A nanobody against 4a-hydroxytetrahydrobiopterin dehydratase

The target was 4a-hydroxytetrahydrobiopterin dehydratase from Pseudomonadota: MPDDNNPIPHWQRQDLPPMLSRRFEFETYSETRRFLDGVAELAEAAQHYPNLSFGKTYVSVTLDADGKKVGPDLVALAQQIDSLVAGTP

The starting binder was a nanobody of 113 residues: EVQLVESGGGVVQPGGSLRLSCVASRIDSDLYFAAWYRQTPGNQRDWLATIRLSGRTKYADSVKGRFTVSRDNAKNTVYLQMNSLRPEDTALYYCRDLFGGYWGQGTLVTVSS

Backbone model:
Amino acid sequence: MPDDNNPIPHWQRQDLPPMLSRRFEFETYSETRRFLDGVAELAEAAQHYPNLSFGKTYVSVTLDADGKKVGPDLVALAQQIDSLVAGTP
Amino acid sequence: EVQLVESGGGVVQPGGSLRLSCVASRIDSDLYFAAWYRQTPGNQRDWLATIRLSGRTKYADSVKGRFTVSRDNAKNTVYLQMNSLRPEDTALYYCRDLFGGYWGQGTLVTVSS
Repeated sequence: MPDDNNPIPHWQRQDLPPMLSRRFEFETYSETRRFLDGVAELAEAAQHYPNLSFGKTYVSVTLDADGKKVGPDLVALAQQIDSLVAGTP
Repeated sequence: EVQLVESGGGVVQPGGSLRLSCVASRIDSDLYFAAWYRQTPGNQRDWLATIRLSGRTKYADSVKGRFTVSRDNAKNTVYLQMNSLRPEDTALYYCRDLFGGYWGQGTLVTVSS
């Protein structure tokens, strides 16, 4: 269950090494590619490039804090990535 | 496993041109979001350009108008066309899979008279 005080309740947080991760699933390759293009746009704007493991219907996203603590900028990027699939049940 | 192999580096006179290639051997996915970087001794790697699977590109101001990135998706290959080369372009040039976080080994470009 998402925590109401947690802005990114679907992401897993790890402190050693500090990172955020979430797996996204799609019905079609077209949806997967649209998501990948959206992530690319957000990464360029943030100047932070997530590590992605993906196939035709899934994308596993990892946001590495580069040895720093997970901070507000990384959380904001995770929220923006969530918005690419907003309204999905 | 992903391997990125850069090629096309060499020695060229100022004003000359070179075309670099980066071949990705990723078995189960496309190279979606690629970038070129360069590095001079004692410095961090400098970003030069990005290209998406769609063909959309972005360039650092220092190379805009002189360098062009392109791709051939059938060959899983990304190119960097470098024109009007200057001595300050001398560097080790790297290809990077931005989504995978992988780097190539680099290809050396020397611009010298």

The site combined a helical stretch of the target, from Tyr29 to Glu44, with Tyr49 on a loop and Leu52 and Phe54 on a strand. At the outset, the binder's CDR3 residue Phe99 lay against the target's Leu36, Val39, Ala40, Leu52 and Phe54, while CDR2 paired its Arg52 with the target's Glu41 and Glu44. CDR1 reached the target's Tyr29, Leu36 and Phe54, among others.

Every structure and every change in binding we will discuss was computed, and none was measured. Residues are numbered sequentially along each chain, without an antibody numbering scheme. Each design was made from the best one so far, the incumbent, and compared with it.

Design 1. Given F33V, the binder seemed likely to bind the target better. In CDR1, Phe33 had rested on the target's Ala40, Glu44 and Tyr49, and the smaller valine kept only Tyr49. The binder's Thr50 lost its hydrogen bond to Glu44, but its Tyr32 gained one to the target's Arg33, and its Phe99 reached Tyr49. Removing bulk may have let these residues settle more closely. This design became the incumbent.

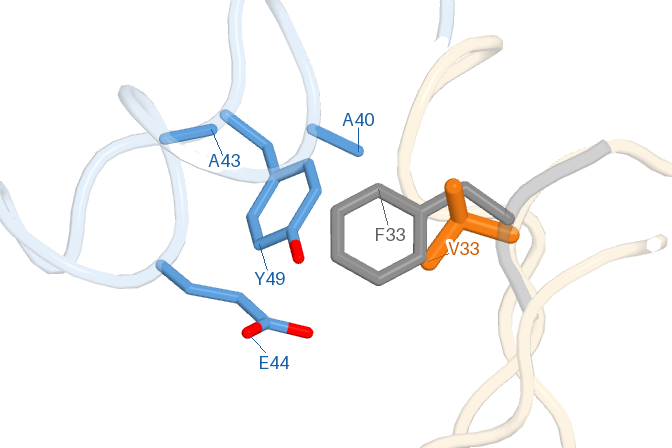
F33V is shown with the old side chain in gray, the new one in orange, and the target's Ala40, Ala43, Glu44 and Tyr49 in blue. These views use one predicted model apiece and draw its polar contacts as dashes; the text goes by what most predictions agree on, which may be fewer bonds.

Design 2. With Y32H, L53I, R56H and F99V introduced, the predicted affinity fell sharply. No reliable pose emerged, so we can only consider what had been there. The binder's Tyr32 had hydrogen-bonded to the target's Arg33 and Asp37, its Arg56 had formed a salt bridge with Glu41, and its Phe99 had covered the hydrophobic patch around Leu36. Any of these substitutions could have contributed.

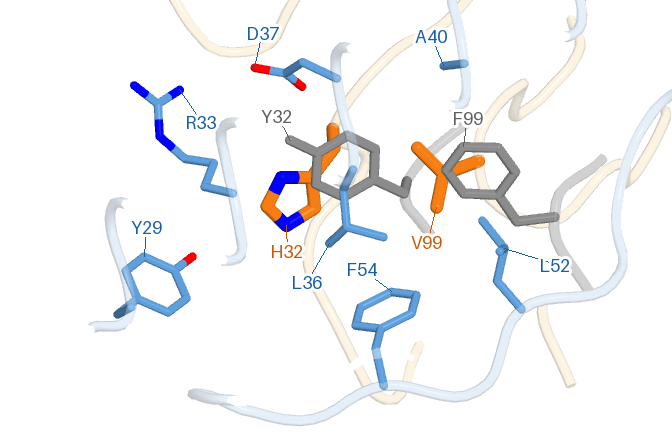
F99V and Y32H are shown with target residues including Arg33, Leu36, Asp37 and Phe54.

Design 3. What was modeled here was F99L alone, and it appeared to impair binding severely. The binder could no longer be placed with confidence. Its phenylalanine had spanned the target's Leu36, Val39, Ala40, Tyr49 and Leu52. Leucine is also hydrophobic, but in this setting it was perhaps too small to replace the ring.

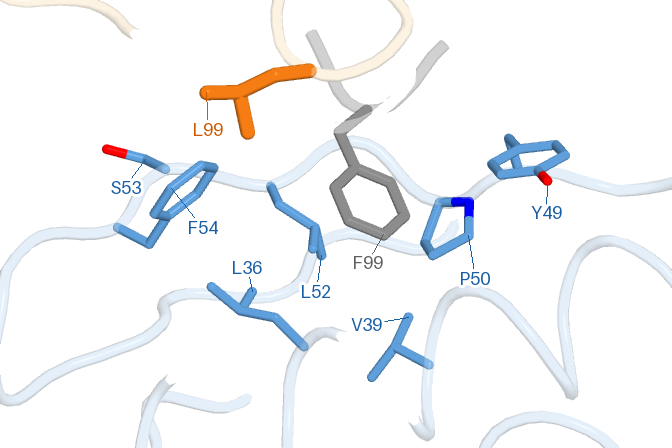
F99L is laid onto the incumbent's pose, near the target's Leu36, Val39, Tyr49, Leu52 and Phe54.

Design 4. Once S29G, Y32F, R52E and F99V were introduced, the modeled interaction weakened greatly, leaving no dependable pose. The binder lost the Tyr32 hydroxyl and the Phe99 ring, and a negative charge replaced Arg52, which had paired with the target's Glu41 and Glu44. Repulsion was plausible, but could not be separated from the other effects.

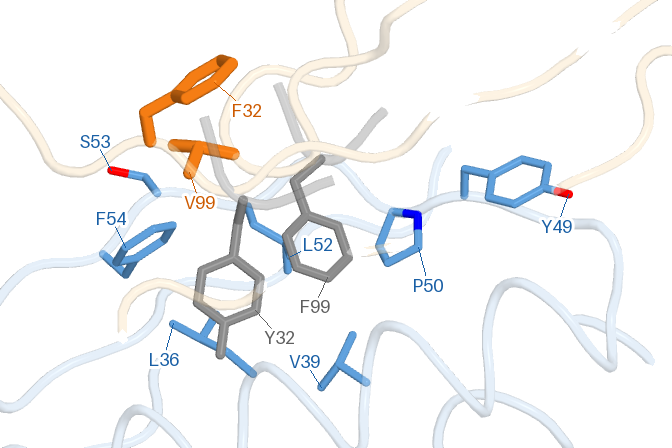
F99V and Y32F are shown with target residues including Leu36, Val39, Leu52 and Phe54.

Design 5. If given L98I, the binder was expected to bind far worse. Leu98 in CDR3 had leaned on the target's Tyr49, and with isoleucine the pose became uncertain. That contact hardly explains so large an effect, although branching closer to the backbone may have disturbed the loop.

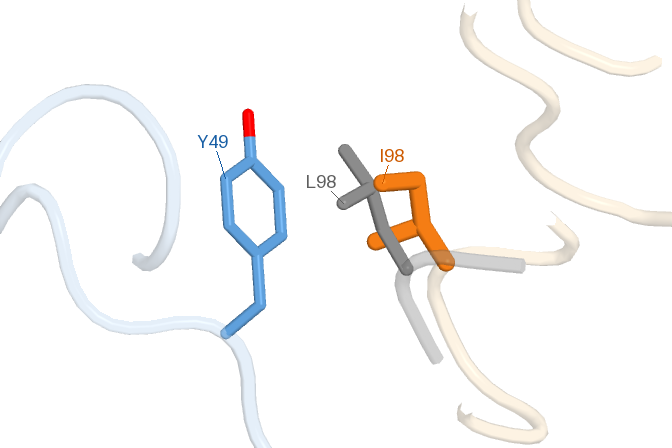
L98I is shown beside the target's Tyr49.

Design 6. With S29T, Y32S, F99I and G100R in place, the computed affinity dropped steeply, and no convincing complex formed. The binder's well-connected rings at 32 and 99 both gave way to smaller side chains. It also lost Gly100, whose backbone had hydrogen-bonded to the target's Asn51. No single mutation could be blamed.

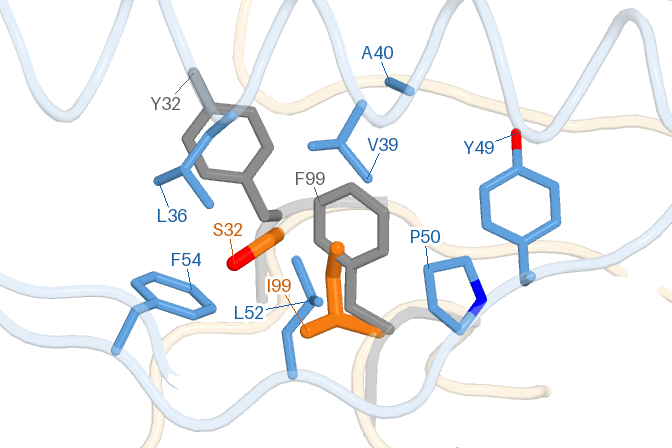
F99I and Y32S are laid onto the incumbent's pose, near the target's Leu36, Ala40, Leu52 and Phe54.

Design 7. The model next carried S29K, R56L and L98R, which appeared to impair binding. The binder's Lys29 only grazed the target's Phe54, where serine had made closer contact. Leucine at binder position 56 could not keep the salt bridge to Glu41, while Arg98 still lay against Tyr49. The decline may have come from the lost contacts or from the added charge in CDR3.

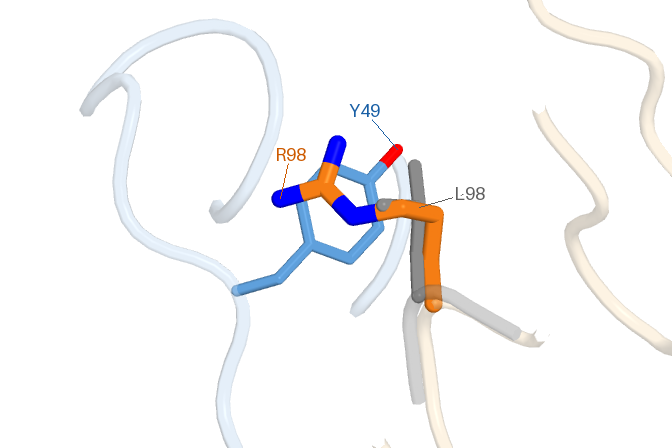
L98R is shown beside the target's Tyr49.

Design 8. Once Y32K, K58H, L98V and F99Y were made, the predicted interaction weakened drastically, with no trustworthy pose. The binder's Lys58 had scarcely reached the target's Glu44, but the other positions had been more involved. Tyrosine at 99 brought a polar hydroxyl to a greasy patch, and lysine at 32 removed a ring from the target's Leu36 and Phe54. Either might have been costly.

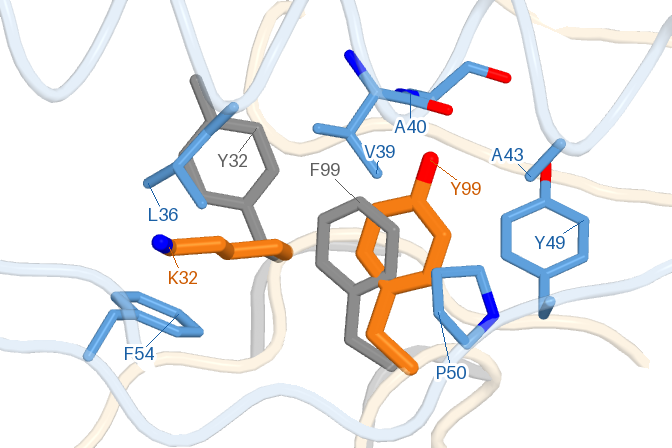
F99Y and Y32K are laid onto the incumbent's pose, near the target's Leu36, Val39, Ala40 and Phe54.

Design 9. Given S29M, Y32N and V33L, the binder looked likely to bind much worse. Its Met29 and Leu33 kept their predecessors' contacts with the target's Phe54 and Tyr49. Its Asn32 still touched Leu36 and Phe54, but lacked the tyrosine's hydrogen bonds to the target's Arg33 and Asp37. The binder's Arg52 and Arg56 both let go of Glu41, although Arg52 picked up Asp37. This thinner polar network may account for the loss.

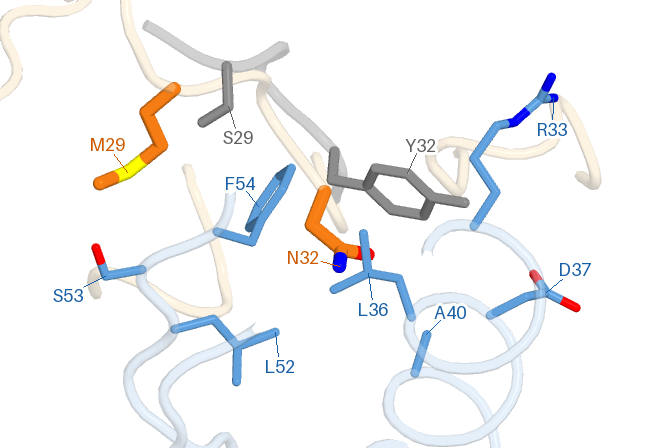
Y32N and S29M are shown with target residues including Arg33, Leu36, Asp37 and Phe54.

Design 10. With V33T introduced, the predicted affinity plunged, and the binder had no well-defined placement. Threonine has nearly the shape of valine, but swaps a methyl for a hydroxyl. Since the binder's Val33 had sat against the target's Tyr49, we might infer that this position preferred a nonpolar side chain.

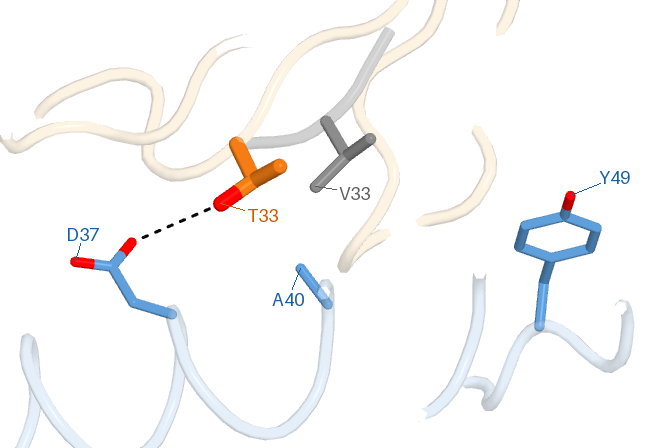
V33T is shown with the target's Asp37, Ala40 and Tyr49.

Design 11. What was modeled this time was S29P, V33L, T50S and G100R, and the set appeared to enhance binding greatly. Where the binder's Ser29 had touched only Phe54, proline nestled against the target's Tyr29, Phe54, Gly55 and Lys56. The binder's Arg100 traded glycine's backbone bond to Asn51 for packing on Phe54. Its Leu33 stayed on Tyr49, and Ser50 remained marginal. Broader coverage around Phe54 was a plausible reason, though no mutation was isolated. All four were carried forward in the new incumbent.

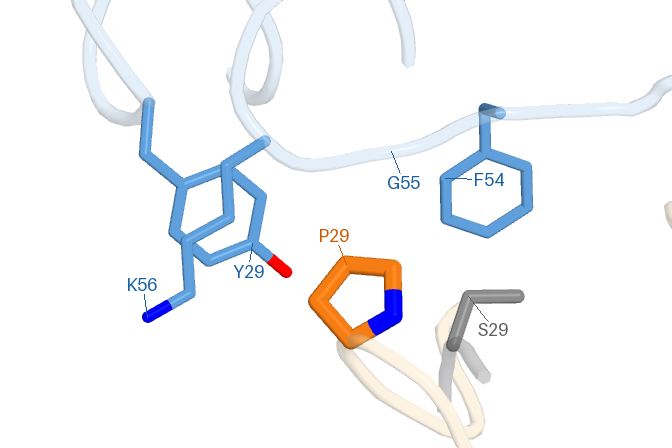
S29P is shown with the target's Tyr29, Phe54, Gly55 and Lys56.

Design 12. Once P29S, Y32I, L33P and S50T were introduced, the computed interaction became far weaker, and the pose could not be trusted. The binder gave up the broad packing of Pro29 and the hydrogen bonds from Tyr32 to the target's Arg33 and Asp37. Proline at binder position 33 may also have strained the CDR1 backbone.

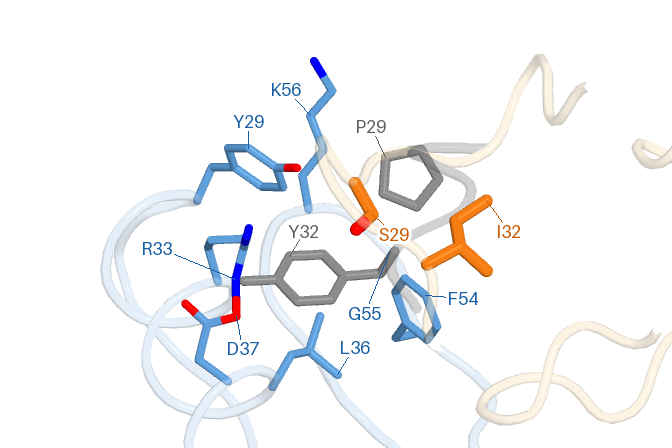
Y32I and P29S are shown with target residues including Tyr29, Arg33, Asp37 and Phe54.

Design 13. When this incumbent was given F99L, it was predicted to bind far worse. The leucine kept the target's Leu36 and Phe54, but lost Val39, Ala40 and Leu52, including the backbone hydrogen bond to Leu52. The binder shifted, pulling its Pro29 off the target's Tyr29, Phe54 and Gly55. New contacts from its Asp30, Leu31 and Arg52 apparently did not compensate.

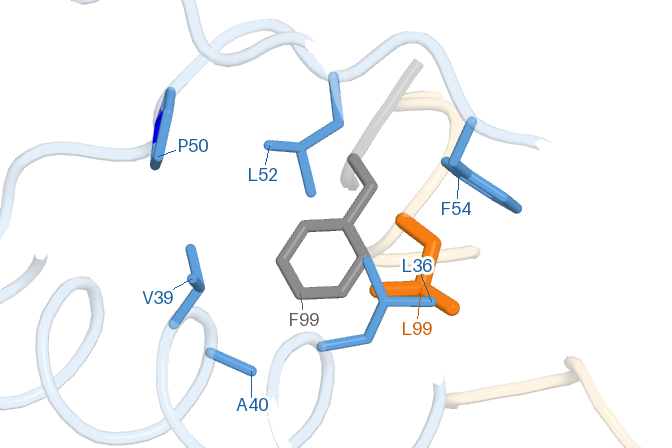
F99L is shown with the target's Leu36, Val39, Ala40, Pro50, Leu52 and Phe54.

Design 14. With Y32F, S50N, L53Y and L98F introduced, the modeled affinity fell a long way, and no credible pose remained. The binder's Tyr32 lost the hydroxyl that had probably bonded to the target's Asp37. Its positions 50 and 53, both at the fringe of the interface, grew larger, as did position 98 beside the target's Tyr49. Crowding was another possible cause.

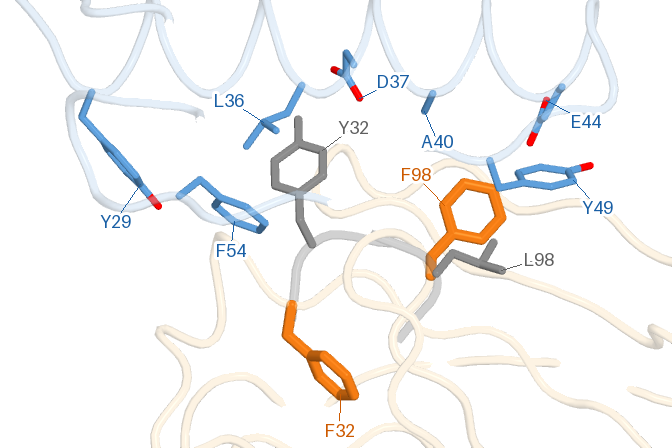
Y32F and L98F are shown with target residues including Leu36, Asp37, Tyr49 and Phe54.

Design 15. Here the model carried R52Y alone, which appeared to damage binding badly. The binder's arginine had formed salt bridges with the target's Glu41 and Glu44. Tyrosine lay along Asp37, Ala40 and Glu41 and hydrogen-bonded to Glu44, but offered no charge. The pose moved, and the binder's Pro29 lost contacts with the target's Tyr29, Phe54 and Gly55. In this setting, the new packing seemed a poor exchange.

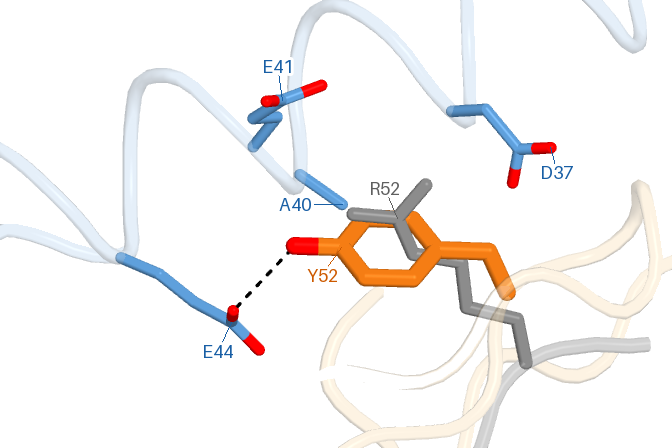
R52Y is shown with the target's Asp37, Ala40, Glu41 and Glu44.

Design 16. Once L98H was introduced, the predicted interaction weakened. The binder's histidine rested on the target's Tyr49 just as leucine had, so the contacts did not explain the decline. Since isoleucine had also fared poorly here, leucine's particular shape may have mattered along with its hydrophobicity.

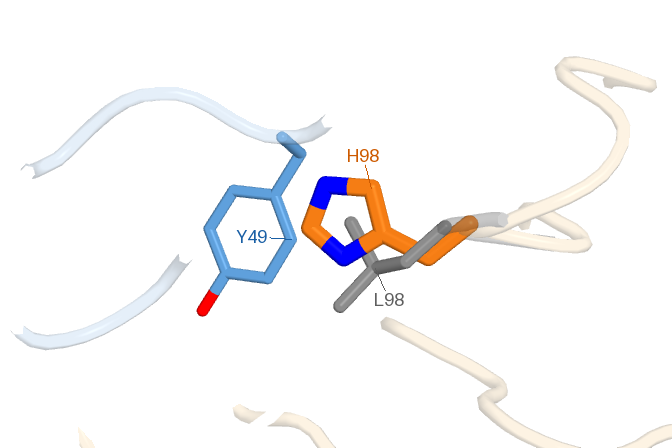
L98H is shown beside the target's Tyr49.

Design 17. Given S50T, the binder was expected to bind about as well as before. Its Ser50 had only brushed the target's Glu44, and threonine made no lasting contact, while the binder's Lys58 gained a salt bridge with Glu44. So peripheral a position apparently tolerated either small side chain. The incumbent stayed.

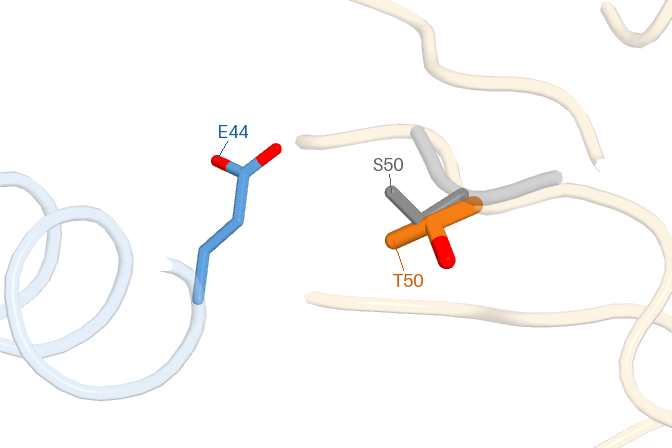
S50T is shown beside the target's Glu44.

Design 18. With S50T, R52Y and F99L introduced together, the predicted affinity rose. That deserves a pause, because separately one had been neutral and two very harmful. The binder's Tyr52 gave up the arginine's salt bridges and lay along the target's Asp37, Ala40 and Glu41. Its Leu99 touched Leu36, Phe54 and, unlike in design 13, the target's Leu52. Thr50 made no persistent contact.

The pose shifted again, at the expense of the binder's Pro29 contacts. Its Asp30 made a backbone hydrogen bond to the target's Arg33, its Leu31 reached Phe54, and its Leu33 reached Asp37. Perhaps the shifted arrangement fitted well only with the mutations combined. This design became the incumbent.

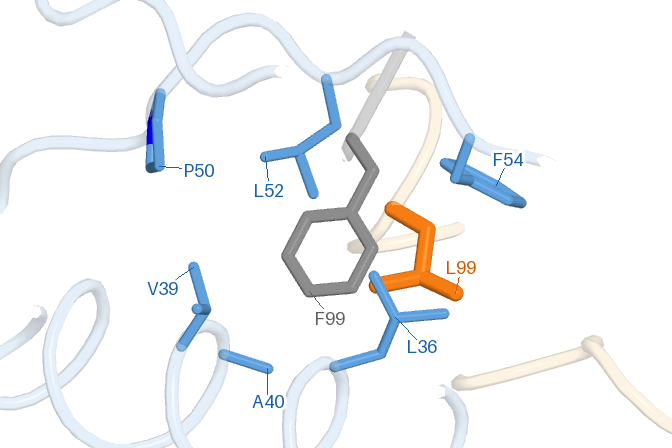
F99L is shown among the target's Leu36, Val39, Ala40, Pro50, Leu52 and Phe54.

Design 19. What was modeled in this case was L53V, and it appeared to impair binding heavily. In the shifted pose, the binder's Leu53 had packed against the target's Arg33, Leu36 and Asp37, with backbone hydrogen bonds to Arg33 and Asp37. Valine kept only the Arg33 packing and the Asp37 bond. In the binder's framework, Tyr37 lost its hydrogen bond to Tyr49 and Trp47 left Glu44. The shorter side chain probably loosened the whole fit.

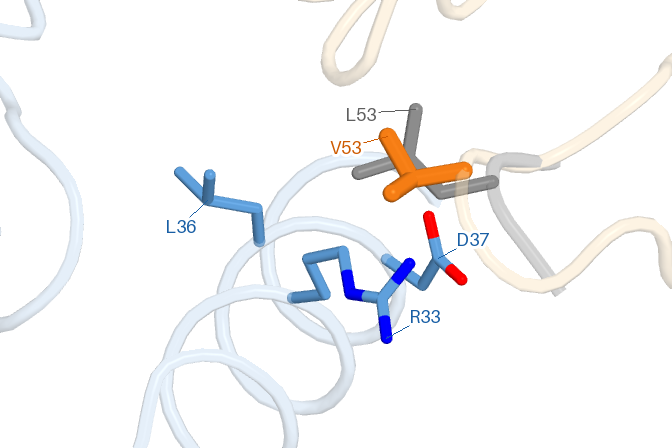
L53V is shown with the target's Arg33, Leu36 and Asp37.

The best overall was design 18, which had a confidently modeled interface and was predicted to bind far better than the start. It differed from the start by S29P, F33L, R52Y, F99L and G100R.

Its sequence was: EVQLVESGGGVVQPGGSLRLSCVASRIDPDLYLAAWYRQTPGNQRDWLATIYLSGRTKYADSVKGRFTVSRDNAKNTVYLQMNSLRPEDTALYYCRDLLRGYWGQGTLVTVSS

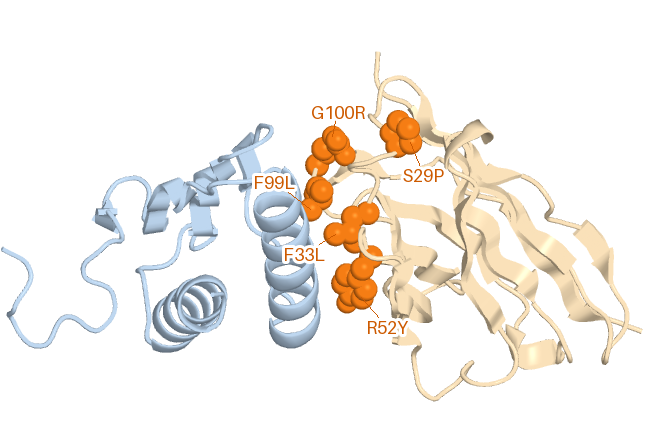
The whole final complex is shown with the target in pale blue, the binder in pale orange, and the side chains that differ from the start as orange spheres.

So what did this target want? The predictions favored hydrophobic cover for its Leu36, Leu52 and Phe54, finally supplied by the binder's Leu99, with Leu31 and Arg100 also on Phe54. Along the helix, they favored leucine at binder position 53, nonpolar packing at 33, and backbone hydrogen bonds from the binder's Asp30, Leu53 and Ser54 to the target's Arg33 or Asp37. The target's Glu41 was met by positive charge from the binder's Arg56 and Lys58, while the binder's Tyr37, Trp47 and Arg96 held the edge at Glu44 and Tyr49.

The predictions disfavored valine at binder position 53, threonine at 33, and isoleucine or histidine at 98. Every design that replaced the binder's Tyr32 also lost, though always with other mutations present. Above all, they favored choosing binder positions 52 and 99 as a pair: arginine with phenylalanine in the earlier pose, or tyrosine with leucine, alongside Thr50, in the later one. Changing either alone was the thing to avoid.